Reading a greasy patch with a charged rim: a nanobody against CheD

Some protein surfaces ask a binder for two things at once. The site here has a greasy centre, built from phenylalanine, leucine, isoleucine and methionine, which rewards side chains that can bury themselves against it. Around that centre run lysines and arginines, along with flexible loops rich in glycine and serine, where charge, size and hydrogen bonding all matter. A binder has to satisfy the middle without mishandling the edge.

The target is the probable chemoreceptor glutamine deamidase CheD from Candidatus Edwardsbacteria, a member of a family that modifies the receptors bacteria use to sense chemicals. The binder is a nanobody, a single antibody domain that makes contact mostly through three loops, CDR1, CDR2 and CDR3. Every structure and every verdict below is computed, not measured in a laboratory. Residues are numbered sequentially along each chain, not by an antibody scheme.

Target sequence: MSDQLIVKIADYKTARSPAIITTHGLGSCLAIIIYDPQMKTGGLAHVMLPEPDLARNQSNPAKFVTTALKELIQSLEGMGCSRIRMVSKLVGGANMFSKLLNSGKTSYSNIGQRNTLQAKQELNNYGIPVVAEDTGADYGRSVEFLTSSGTVVVHSFKAGMKEL

Starting nanobody: EVQLQESGGGLVQAGGSLRLSCAASGRSVYDFTMGWFRQAPGKEREFVAEIRPRVDYTYYADSVKGRFTISRDNAKNTVYLQMNSLKPEDTAVYYCAAVTDDFDDEVYWGQGTQVTVSS

Backbone model:
Amino acid sequence: MSDQLIVKIADYKTARSPAIITTHGLGSCLAIIIYDPQMKTGGLAHVMLPEPDLARNQSNPAKFVTTALKELIQSLEGMGCSRIRMVSKLVGGANMFSKLLNSGKTSYSNIGQRNTLQAKQELNNYGIPVVAEDTGADYGRSVEFLTSSGTVVVHSFKAGMKEL
Amino acid sequence: EVQLQESGGGLVQAGGSLRLSCAASGRSVYDFTMGWFRQAPGKEREFVAEIRPRVDYTYYADSVKGRFTISRDNAKNTVYLQMNSLKPEDTAVYYCAAVTDDFDDEVYWGQGTQVTVSS
């Protein structure tokens, strides 16, 4: 029997196997998934912004890529996971405004892309590889993360279902 | 269904100020990424400013940063663009847009409001 956990926007959760960690509403927000395949334990953070300096209210560390990753990794280490074994998968980071402008101009905000780039930079600094991703584009996604296998199932209206 | 209506455009002298309003009906502006765009005659529509849903993150085109401020009043279901230190090159039709930042692939545009800055 798998535990069912739902991560809301600007939150994170961790779980041992067997569990399913789900999050919805990934437009420009990013789901950062970290998994230790030996411990069969992982977590999911649903972040909104790359770093705290971009918001007035900084009291919730789960809102930001940088601070959410720090807490998620520390939480997983407290559960017996090892940073050396950890892998990551990224989902979301869409540019919902791109369909409003003609072609790939870079003169406007692409906070989705900035979230993804920040996450890759932070994970690289932690030595945690990104082994799969479904990021970018211009549509929203939902995620189910299965701790039993590390499988990430991505749902979208536009692209259907995809396994990572 | 969401409808967006801009207002507040007009003729203003260089150096002056205007405040544009974008009143929304149907759904809350809090749940959308709201943006202002503009289009001058013979040019492509360009991004001006955005405000993200459910947070107070704002972002501006370089050409307007420091002079324009986007804001949101959830009680009035309205987004504003305060335009200060206006220049003749700010002359354009200004459009309000709303786009969902989740599952739904919804995009709404207003009809536009003319801003003319005389030298």
């Amino acid at each position: 029997m798998s535990d069912q956990l739902i991560v809301k926007i600007a939150d994170y959760k961790t779980a041992r196997s067997p569990a399913i960690i789900t999050t919805h509403g990934l437009g420009s927000c990013l789901a950062i998934i970290i998994y230790d395949p030996q411990m069969k334990t992982g977590g999911l953070a649903h972040v909104m912004l790359p770093e705290p300096d971009l918001a007035r209210n900084q009291s919730n560390p789960a809102k930001f890529v940088t601070t959410a990753l720090k807490e998620l990794i520390q939480s997983l280490e407290g559960m017996g996971c090892s940073r050396i074994r950890m892998v990551s998968k990224l989902v979301g980071g869409a540019n919902m405004f791109s369909k409003l402008l003609n072609s790939g101009k870079t003169s406007y905000s692409n906070i989705g892309q900035r979230n993804t780039l920040q996450a890759k930079q932070e994970l690289n600094n932690y030595g945690i590889p990104v082994v799969a991703e479904d990021t970018g584009a211009d549509y929203g996604r939902s995620v189910e993360f299965l701790t039993s296998s590390g499988t990430v199932v991505v749902h979208s209206f536009k692209a259907g279902m995809k396994e990572l | 269904e969401v409808q967006l209506q801009e207002s507040g455009g007009g003729l203003v002298q260089a150096g002056g100020s205007l405040r544009l309003s974008c009143a929304a009906s149907g759904r809350s502006v809090y749940d959308f990424t709201m943006g202002w765009f503009r289009q001058a005659p013979g040019k492509e529509r360009e991004f001006v400013a955005e405000i993200r849903p459910r947070v107070d993150y704002t972002y501006y085109a370089d050409s307007v940063k420091g002079r324009f401020t986007i804001s949101r009043d959830n009680a009035k279901n309205t987004v504003y663009l305060q335009m200060n230190s206006l220049k003749p090159e700010d002359t354009a039709v200004y459009y309000c847009a709303a786009v969902t930042d989740d599952f739904d692939d919804e995009v709404y545009w207003g009809q536009g409001t003319q801003v003319t800055v005389s030298s």

In the starting model, the target's Phe97 sits at the heart of the interface, touched by the binder's Thr33, Phe37, Phe47, Glu50 and Val99. Leu100 lies beside it, against Phe37, Val107 and Trp109. CDR2 reaches over Leu49, Leu54 and Ile111, mainly through Tyr57, while CDR3 runs past the Gly25 to Ser28 loop, Lys99 and the strand residues near Phe157. Each round below tries a change on the best design so far, the incumbent.

It is T100I whose consequences come first: binding is predicted to worsen, and the starting design stays the incumbent. Thr100 is in CDR3, where it only grazes the target's Met96. The model cannot place the replacement isoleucine with confidence, so there are no new contacts to read. Isoleucine is similar in size but lacks threonine's hydroxyl, and losing that polar group may be what costs here.

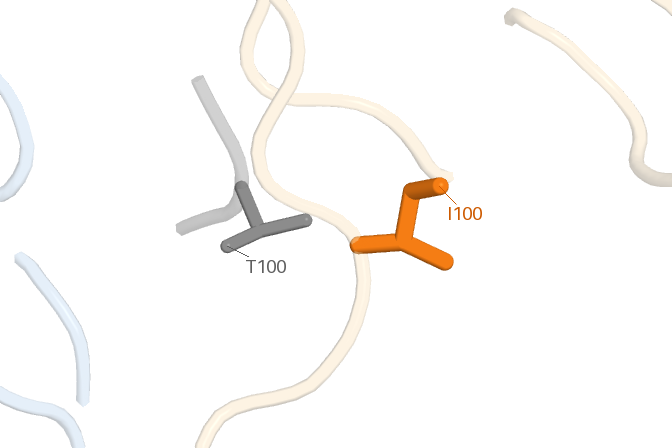
T100I in close-up, with the old side chain in gray and the new one in orange; no target residue, which would be blue, is close enough to be drawn. Here and below, any dashes link polar atoms that lie close in one sampled model; the text counts only contacts that most of the models share.

Here's what D56E and Y57I, made together in CDR2, do to this binder: they lower its predicted affinity, and the incumbent stands. Asp56 forms a salt bridge with the target's Arg56. Tyr57 lies against Leu49, Leu54 and Ile111 and also hydrogen-bonds to Arg114. Neither new side chain is placed reliably. Isoleucine can offer grease but no side-chain hydrogen bond, which may hurt at position 57, though the pair cannot be split into separate effects.

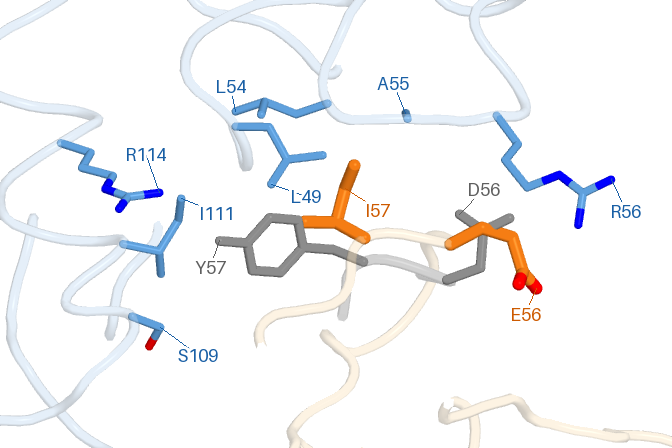
D56E and Y57I in close-up, with target residues including Leu49, Leu54, Arg56, Ile111 and Arg114.

Engineered into the incumbent, the R52L substitution is predicted to tighten binding to the target, and it is carried forward. Arg52, in CDR2, hydrogen-bonds to the target's Ser28 and rests on Ile111. Leucine gives up the hydrogen bond but keeps the contact with Ile111. Elsewhere, the binder's Asp101 loses its hydrogen bonds to Ser28 and settles against Gly25, and Asp56 no longer packs against the target's Arg56. The gain comes despite those losses, probably because leucine is a more natural neighbour for isoleucine than a charged arginine is.

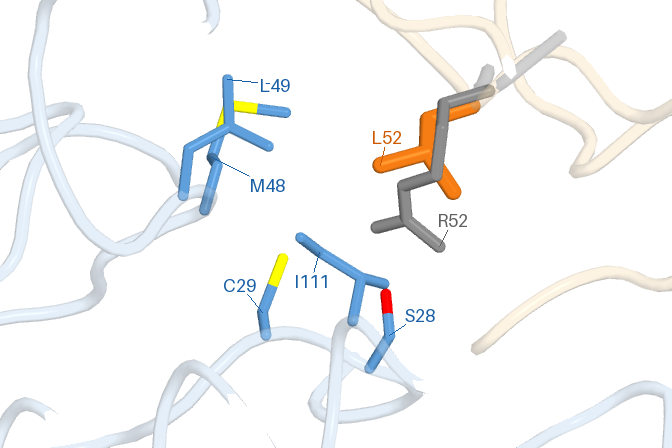
R52L in close-up, with the target's Ser28, Cys29, Met48, Leu49 and Ile111.

It is Y57R whose consequences are reported in the next round: predicted binding worsens by a wide margin, and the substitution is dropped. Position 57 again begins with tyrosine covering Leu49, Leu54 and Ile111 while bonding to Arg114. The arginine has no dependable position in the model. A likely problem is charge, since this puts a positive side chain where the target already presents Arg114.

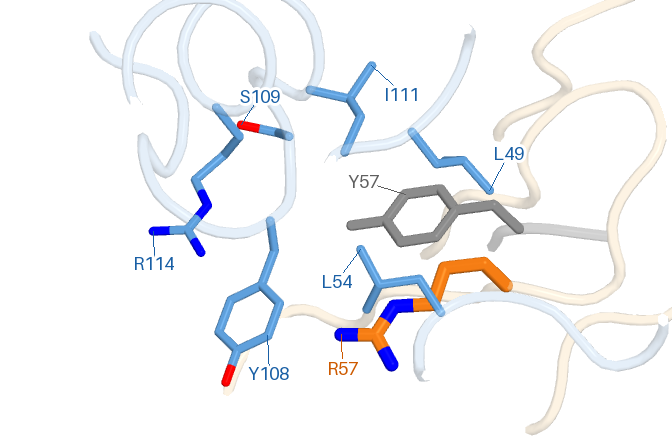
Y57R in close-up, with target residues including Leu49, Leu54, Ile111 and Arg114.

Here's what T100S does to this binder: it leaves predicted affinity about where it was, so the incumbent is retained. Serine, like the threonine it replaces in CDR3, only brushes Met96. Nearby, Phe103 loses its contacts with the target's His155 and Ser156, with no visible penalty. Serine keeps the hydroxyl that isoleucine lacked, which fits the idea that this spot prefers a small polar group.

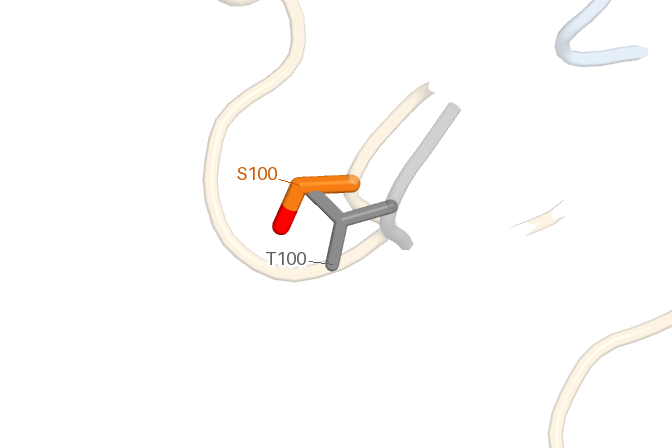
T100S in close-up; no target residue is close enough to be drawn.

Engineered into the incumbent together, R54G and Y57D are predicted to loosen binding to the target severely, and neither is kept. Arg54, in CDR2, packs on the target's Ile9, while Tyr57 makes its usual contacts with Leu49, Leu54, Ile111 and Arg114. Neither replacement is confidently placed. Aspartate could in principle attract Arg114, but it is small and charged, a poor substitute for an aromatic ring over leucine and isoleucine. How much of the damage belongs to the glycine is unknown.

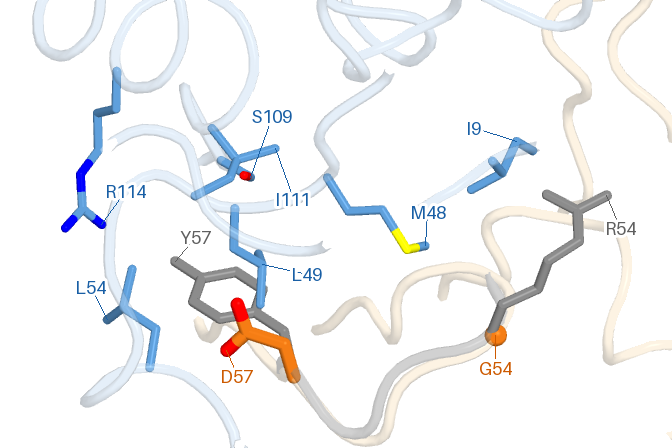
R54G and Y57D in close-up, with the variant laid onto the earlier design's pose and target residues including Ile9, Leu49, Leu54, Ile111 and Arg114.

It is the CDR3 pair F103I and D105S whose consequences are reported now: binding is predicted to improve, and both substitutions join the incumbent. Phe103 starts out against the target's His155, Ser156 and Phe157. Ile103 shifts to Arg141, Ser142 and Ser156, and its backbone pairs with the backbone of Phe157. Asp105 begins with a salt bridge to Lys99 and a contact with Tyr139. Ser105 keeps the Tyr139 contact, bonds to Lys99 through its own backbone, and uses its side chain to reach the backbone of Gly140. Hydrogen bonds may be making up for the lost salt bridge, but the two changes arrive together and neither can claim the gain.

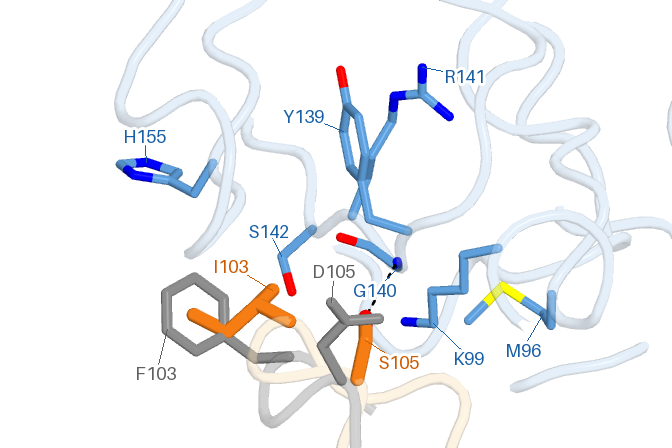
F103I and D105S in close-up, with target residues including Lys99, Tyr139, Gly140, Arg141, Ser142 and His155.

Here's what D101T does to this binder: it lowers predicted affinity, and the incumbent is unchanged. Asp101, in CDR3, nestles against the target's Gly25 and Gly27. Threonine keeps both contacts and even adds a side-chain hydrogen bond to the backbone of Gly25. On paper that looks like a fair trade or better, so the contacts do not explain the drop.

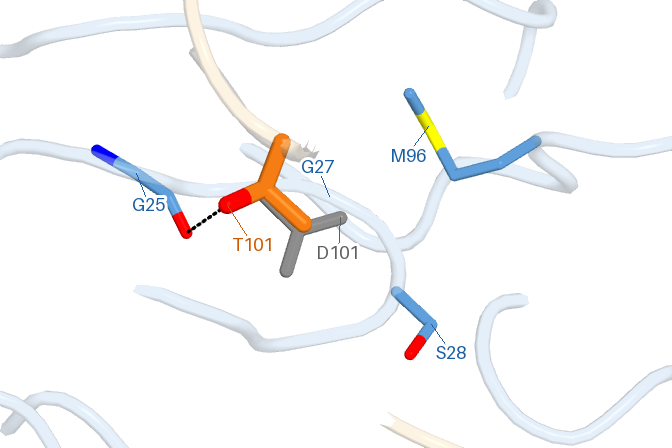
D101T in close-up, with the target's Gly25, Gly27, Ser28 and Met96.

Engineered into the incumbent, the D104Y substitution is predicted to tighten binding to the target, and it is carried forward. Asp104 sits in CDR3 next to the pair changed earlier, and it hardly meets the target's Phe157. Tyrosine packs against that phenylalanine properly. Two aromatic rings are natural partners, and a small charged group has little to offer one, which probably accounts for the gain.

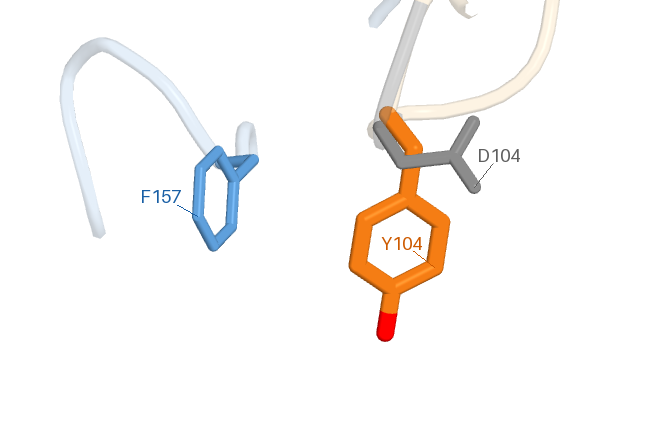
D104Y in close-up, with the target's Phe157.

It is R54Y whose consequences are reported here: predicted binding holds roughly level, and the incumbent keeps its arginine. Arg54 lies on the target's Ile9. Tyrosine keeps that contact and adds Met48, while neighbouring Val55 picks up a contact with Lys63. The extra contacts bring no predicted benefit, perhaps because arginine's long side chain already covers Ile9 well enough.

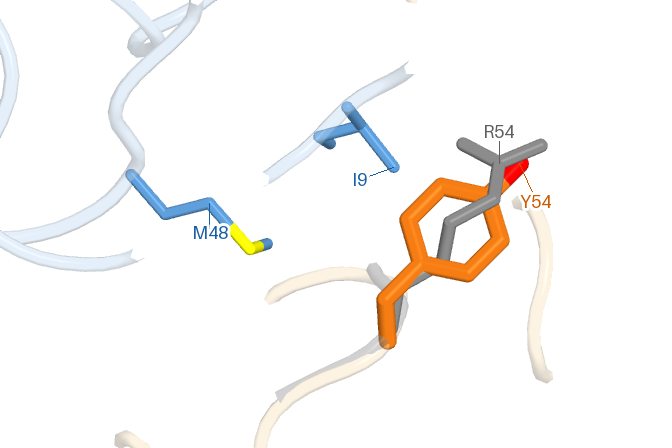
R54Y in close-up, with the target's Ile9 and Met48.

Here's what I103R does to this binder: it lowers predicted affinity, and isoleucine stays. Ile103 touches the target's Arg141, Ser142 and Ser156, and its backbone bonds with that of Phe157. Arginine preserves the backbone bond but moves to His155 and Ser156, leaving Arg141 and Ser142 behind. A positive charge is an unpromising neighbour for the target's own Arg141, which may explain both the shift and the loss.

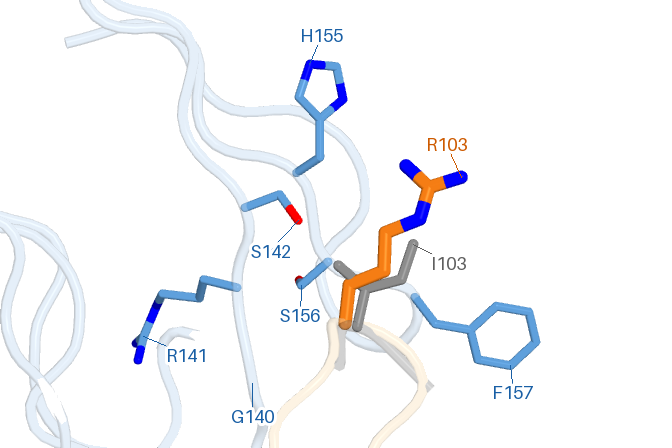
I103R in close-up, with target residues including Arg141, Ser142, His155, Ser156 and Phe157.

Engineered into the incumbent together, G35A in CDR1 and D102L in CDR3 are predicted to loosen binding to the target drastically, and both are discarded. Gly35 just reaches the target's Phe97, and Asp102 just reaches Gly140. The model commits to a position for neither replacement. Such faint starting contacts do not account for so large a fall, and nothing here shows which substitution does the harm.

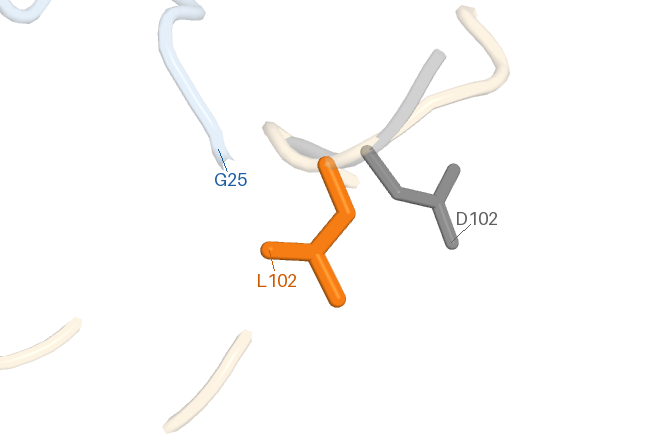
D102L in close-up, with the target's Gly25.

It is D101N whose consequences are reported in this round: predicted binding is about the same, and the incumbent keeps aspartate. Asparagine stays against the target's Gly27 but loses Gly25. It is nearly the same size and shape as aspartate, without the charge. That suggests the charge itself matters little here.

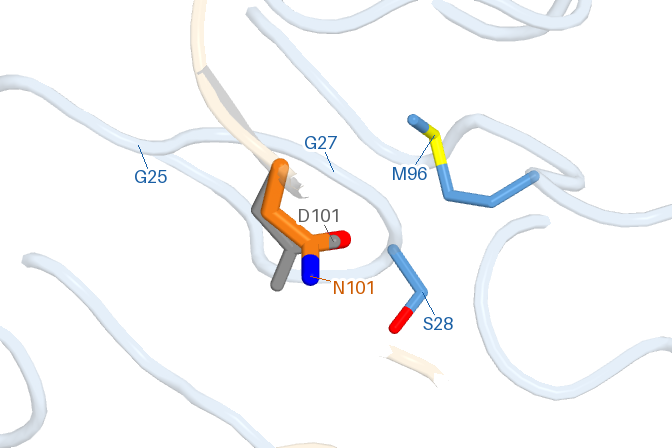
D101N in close-up, with the target's Gly25, Gly27, Ser28 and Met96.

Here's what V55T and D101T do to this binder when made together: they lower predicted affinity sharply, and neither is adopted. In CDR2, Thr55 still rests on the target's Met48, as Val55 does. In CDR3, Thr101 keeps Gly25 but loses Gly27. D101T also does poorly alone, in an earlier background, though less severely. Swapping valine for a more polar residue beside a methionine may therefore add to the damage, but V55T is never tried by itself.

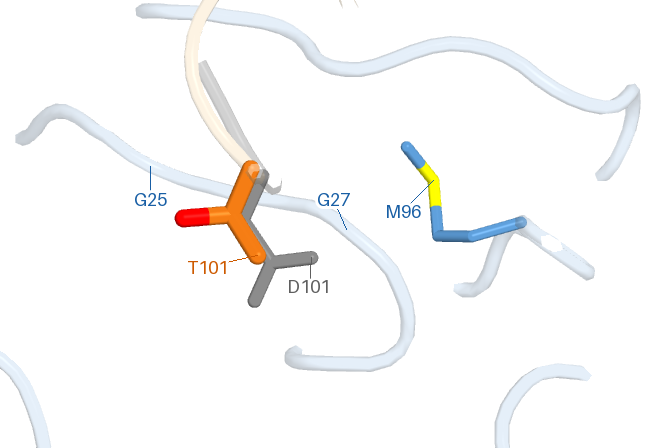
D101T in close-up, with the target's Gly25, Gly27 and Met96.

Engineered into the incumbent, the S105R substitution is predicted to loosen binding to the target greatly, and serine remains. Ser105 bonds to Lys99 through its backbone and to the backbone of Gly140 through its side chain. Arginine gives up both, yet finds a salt bridge with Asp138, hydrogen bonds to the backbones of Met96 and Asp138, and a contact with Tyr139. That is a busy set of contacts for such a poor result. Bringing a large positive group close to the target's Lys99 may outweigh them.

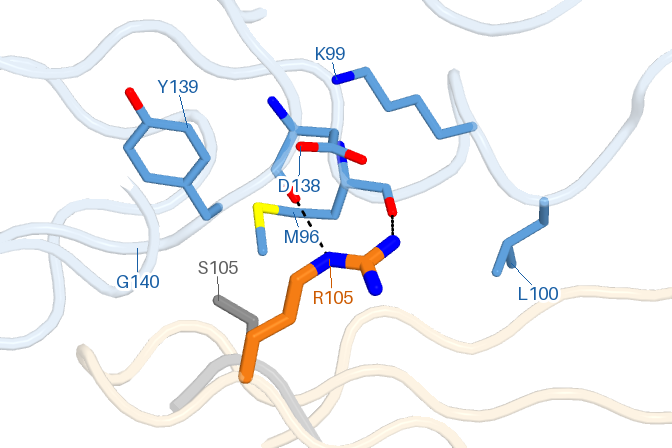
S105R in close-up, with target residues including Met96, Lys99, Asp138, Tyr139 and Gly140.

It is A97M whose consequences are reported next: predicted binding worsens dramatically, and alanine is kept. Ala97 stands at the start of CDR3, just touching the target's Phe97 and Leu100. Methionine presses against both, and greasy against greasy ought to be welcome. The likelier trouble is size, with a long side chain forced into a place that suits a very small one.

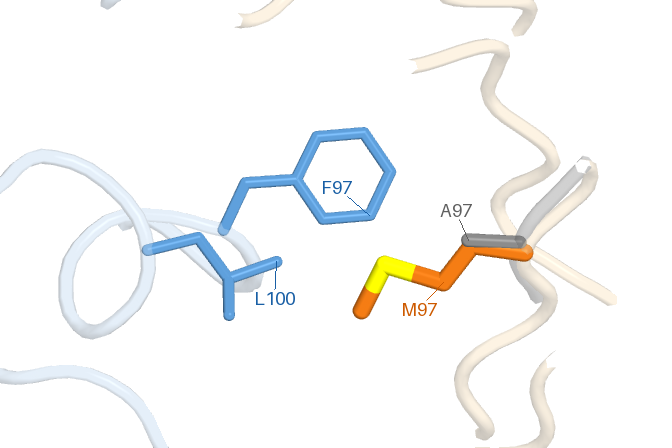
A97M in close-up, with the target's Phe97 and Leu100.

Here's what E50R does to this binder: it lowers predicted affinity heavily, and the incumbent holds on to its glutamate. Glu50, in CDR2, packs on the target's Phe97 and Ser109 and hydrogen-bonds to Ser109. The model gives arginine no settled position. Reversing the charge and lengthening the side chain probably breaks up that compact arrangement.

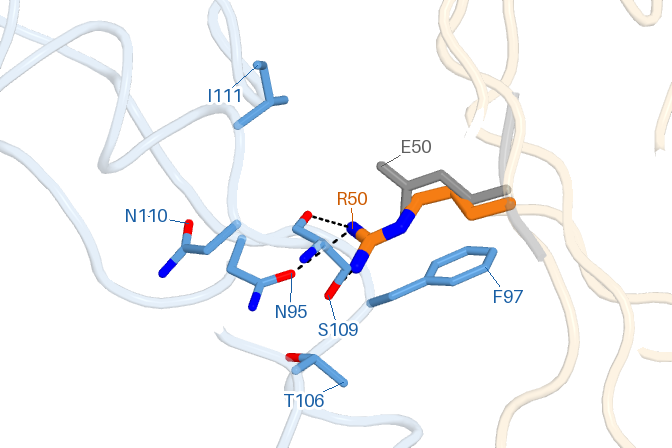
E50R in close-up, with target residues including Phe97, Ser109, Asn110 and Ile111.

Engineered into the incumbent, the D101Y substitution is predicted to loosen binding to the target badly, and aspartate stays. Tyrosine reaches the target's Ile9 and keeps Gly25, but loses Gly27. Its bulk is the probable difficulty, since the ring gains a greasy contact and the design still suffers.

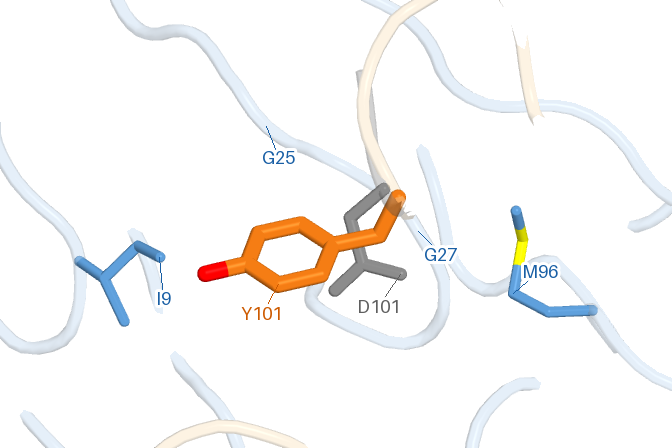
D101Y in close-up, with the target's Ile9, Gly25, Gly27 and Met96.

The best design is therefore the incumbent left standing, which carries R52L, F103I, D104Y and D105S. It is predicted to bind far better than the starting nanobody, and its modelled interface is a confident one.

Final nanobody: EVQLQESGGGLVQAGGSLRLSCAASGRSVYDFTMGWFRQAPGKEREFVAEILPRVDYTYYADSVKGRFTISRDNAKNTVYLQMNSLKPEDTAVYYCAAVTDDIYSEVYWGQGTQVTVSS

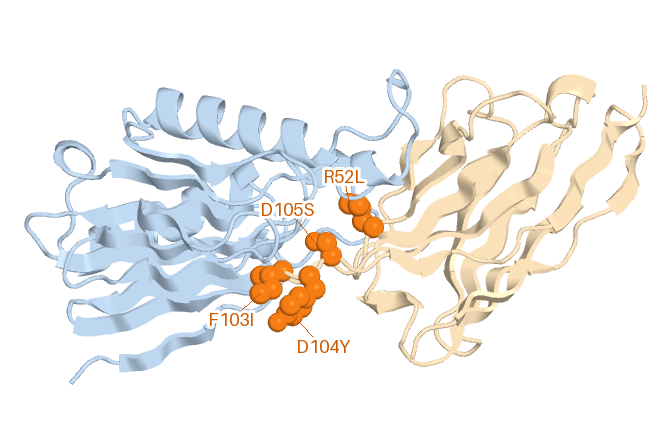
The whole final complex, with the target in pale blue, the binder in pale orange, and the side chains that differ from the start as orange spheres.

What does this target want from a binder? The predictions favor grease and aromatic rings over its centre. In the final model, the binder's Thr33, Phe37, Phe47, Glu50 and Val99 gather around the target's Phe97, while Phe37, Val99, Val107 and Trp109 cover Leu100. Most of these positions are never varied, so their importance is read from contacts alone. Glu50 is the exception, and replacing it with arginine is costly.

In CDR2, position 57 favors tyrosine, which combines an aromatic surface for Leu49, Leu54 and Ile111 with a hydrogen bond to Arg114. Arginine fails there on its own, and isoleucine and aspartate both appear in losing pairs. Position 52 favors leucine against Ile111. Position 54 accepts arginine or tyrosine about equally.

In CDR3, position 104 favors an aromatic ring for Phe157. Isoleucine at 103 and serine at 105 succeed as a pair, so their separate shares are unknown, but arginine does harm at either place. Position 101 favors something the size and shape of aspartate or asparagine; threonine is worse for reasons the contacts leave open, and tyrosine is much worse. Position 100 does well with a small hydroxyl-bearing residue, and position 97 with alanine.

The main things to avoid are added positive charge near Lys99, Arg114 and Arg141, and bulk where the fit is already close. Counting contacts is not enough either: several substitutions here gain contacts and are still predicted to bind no better, or much worse.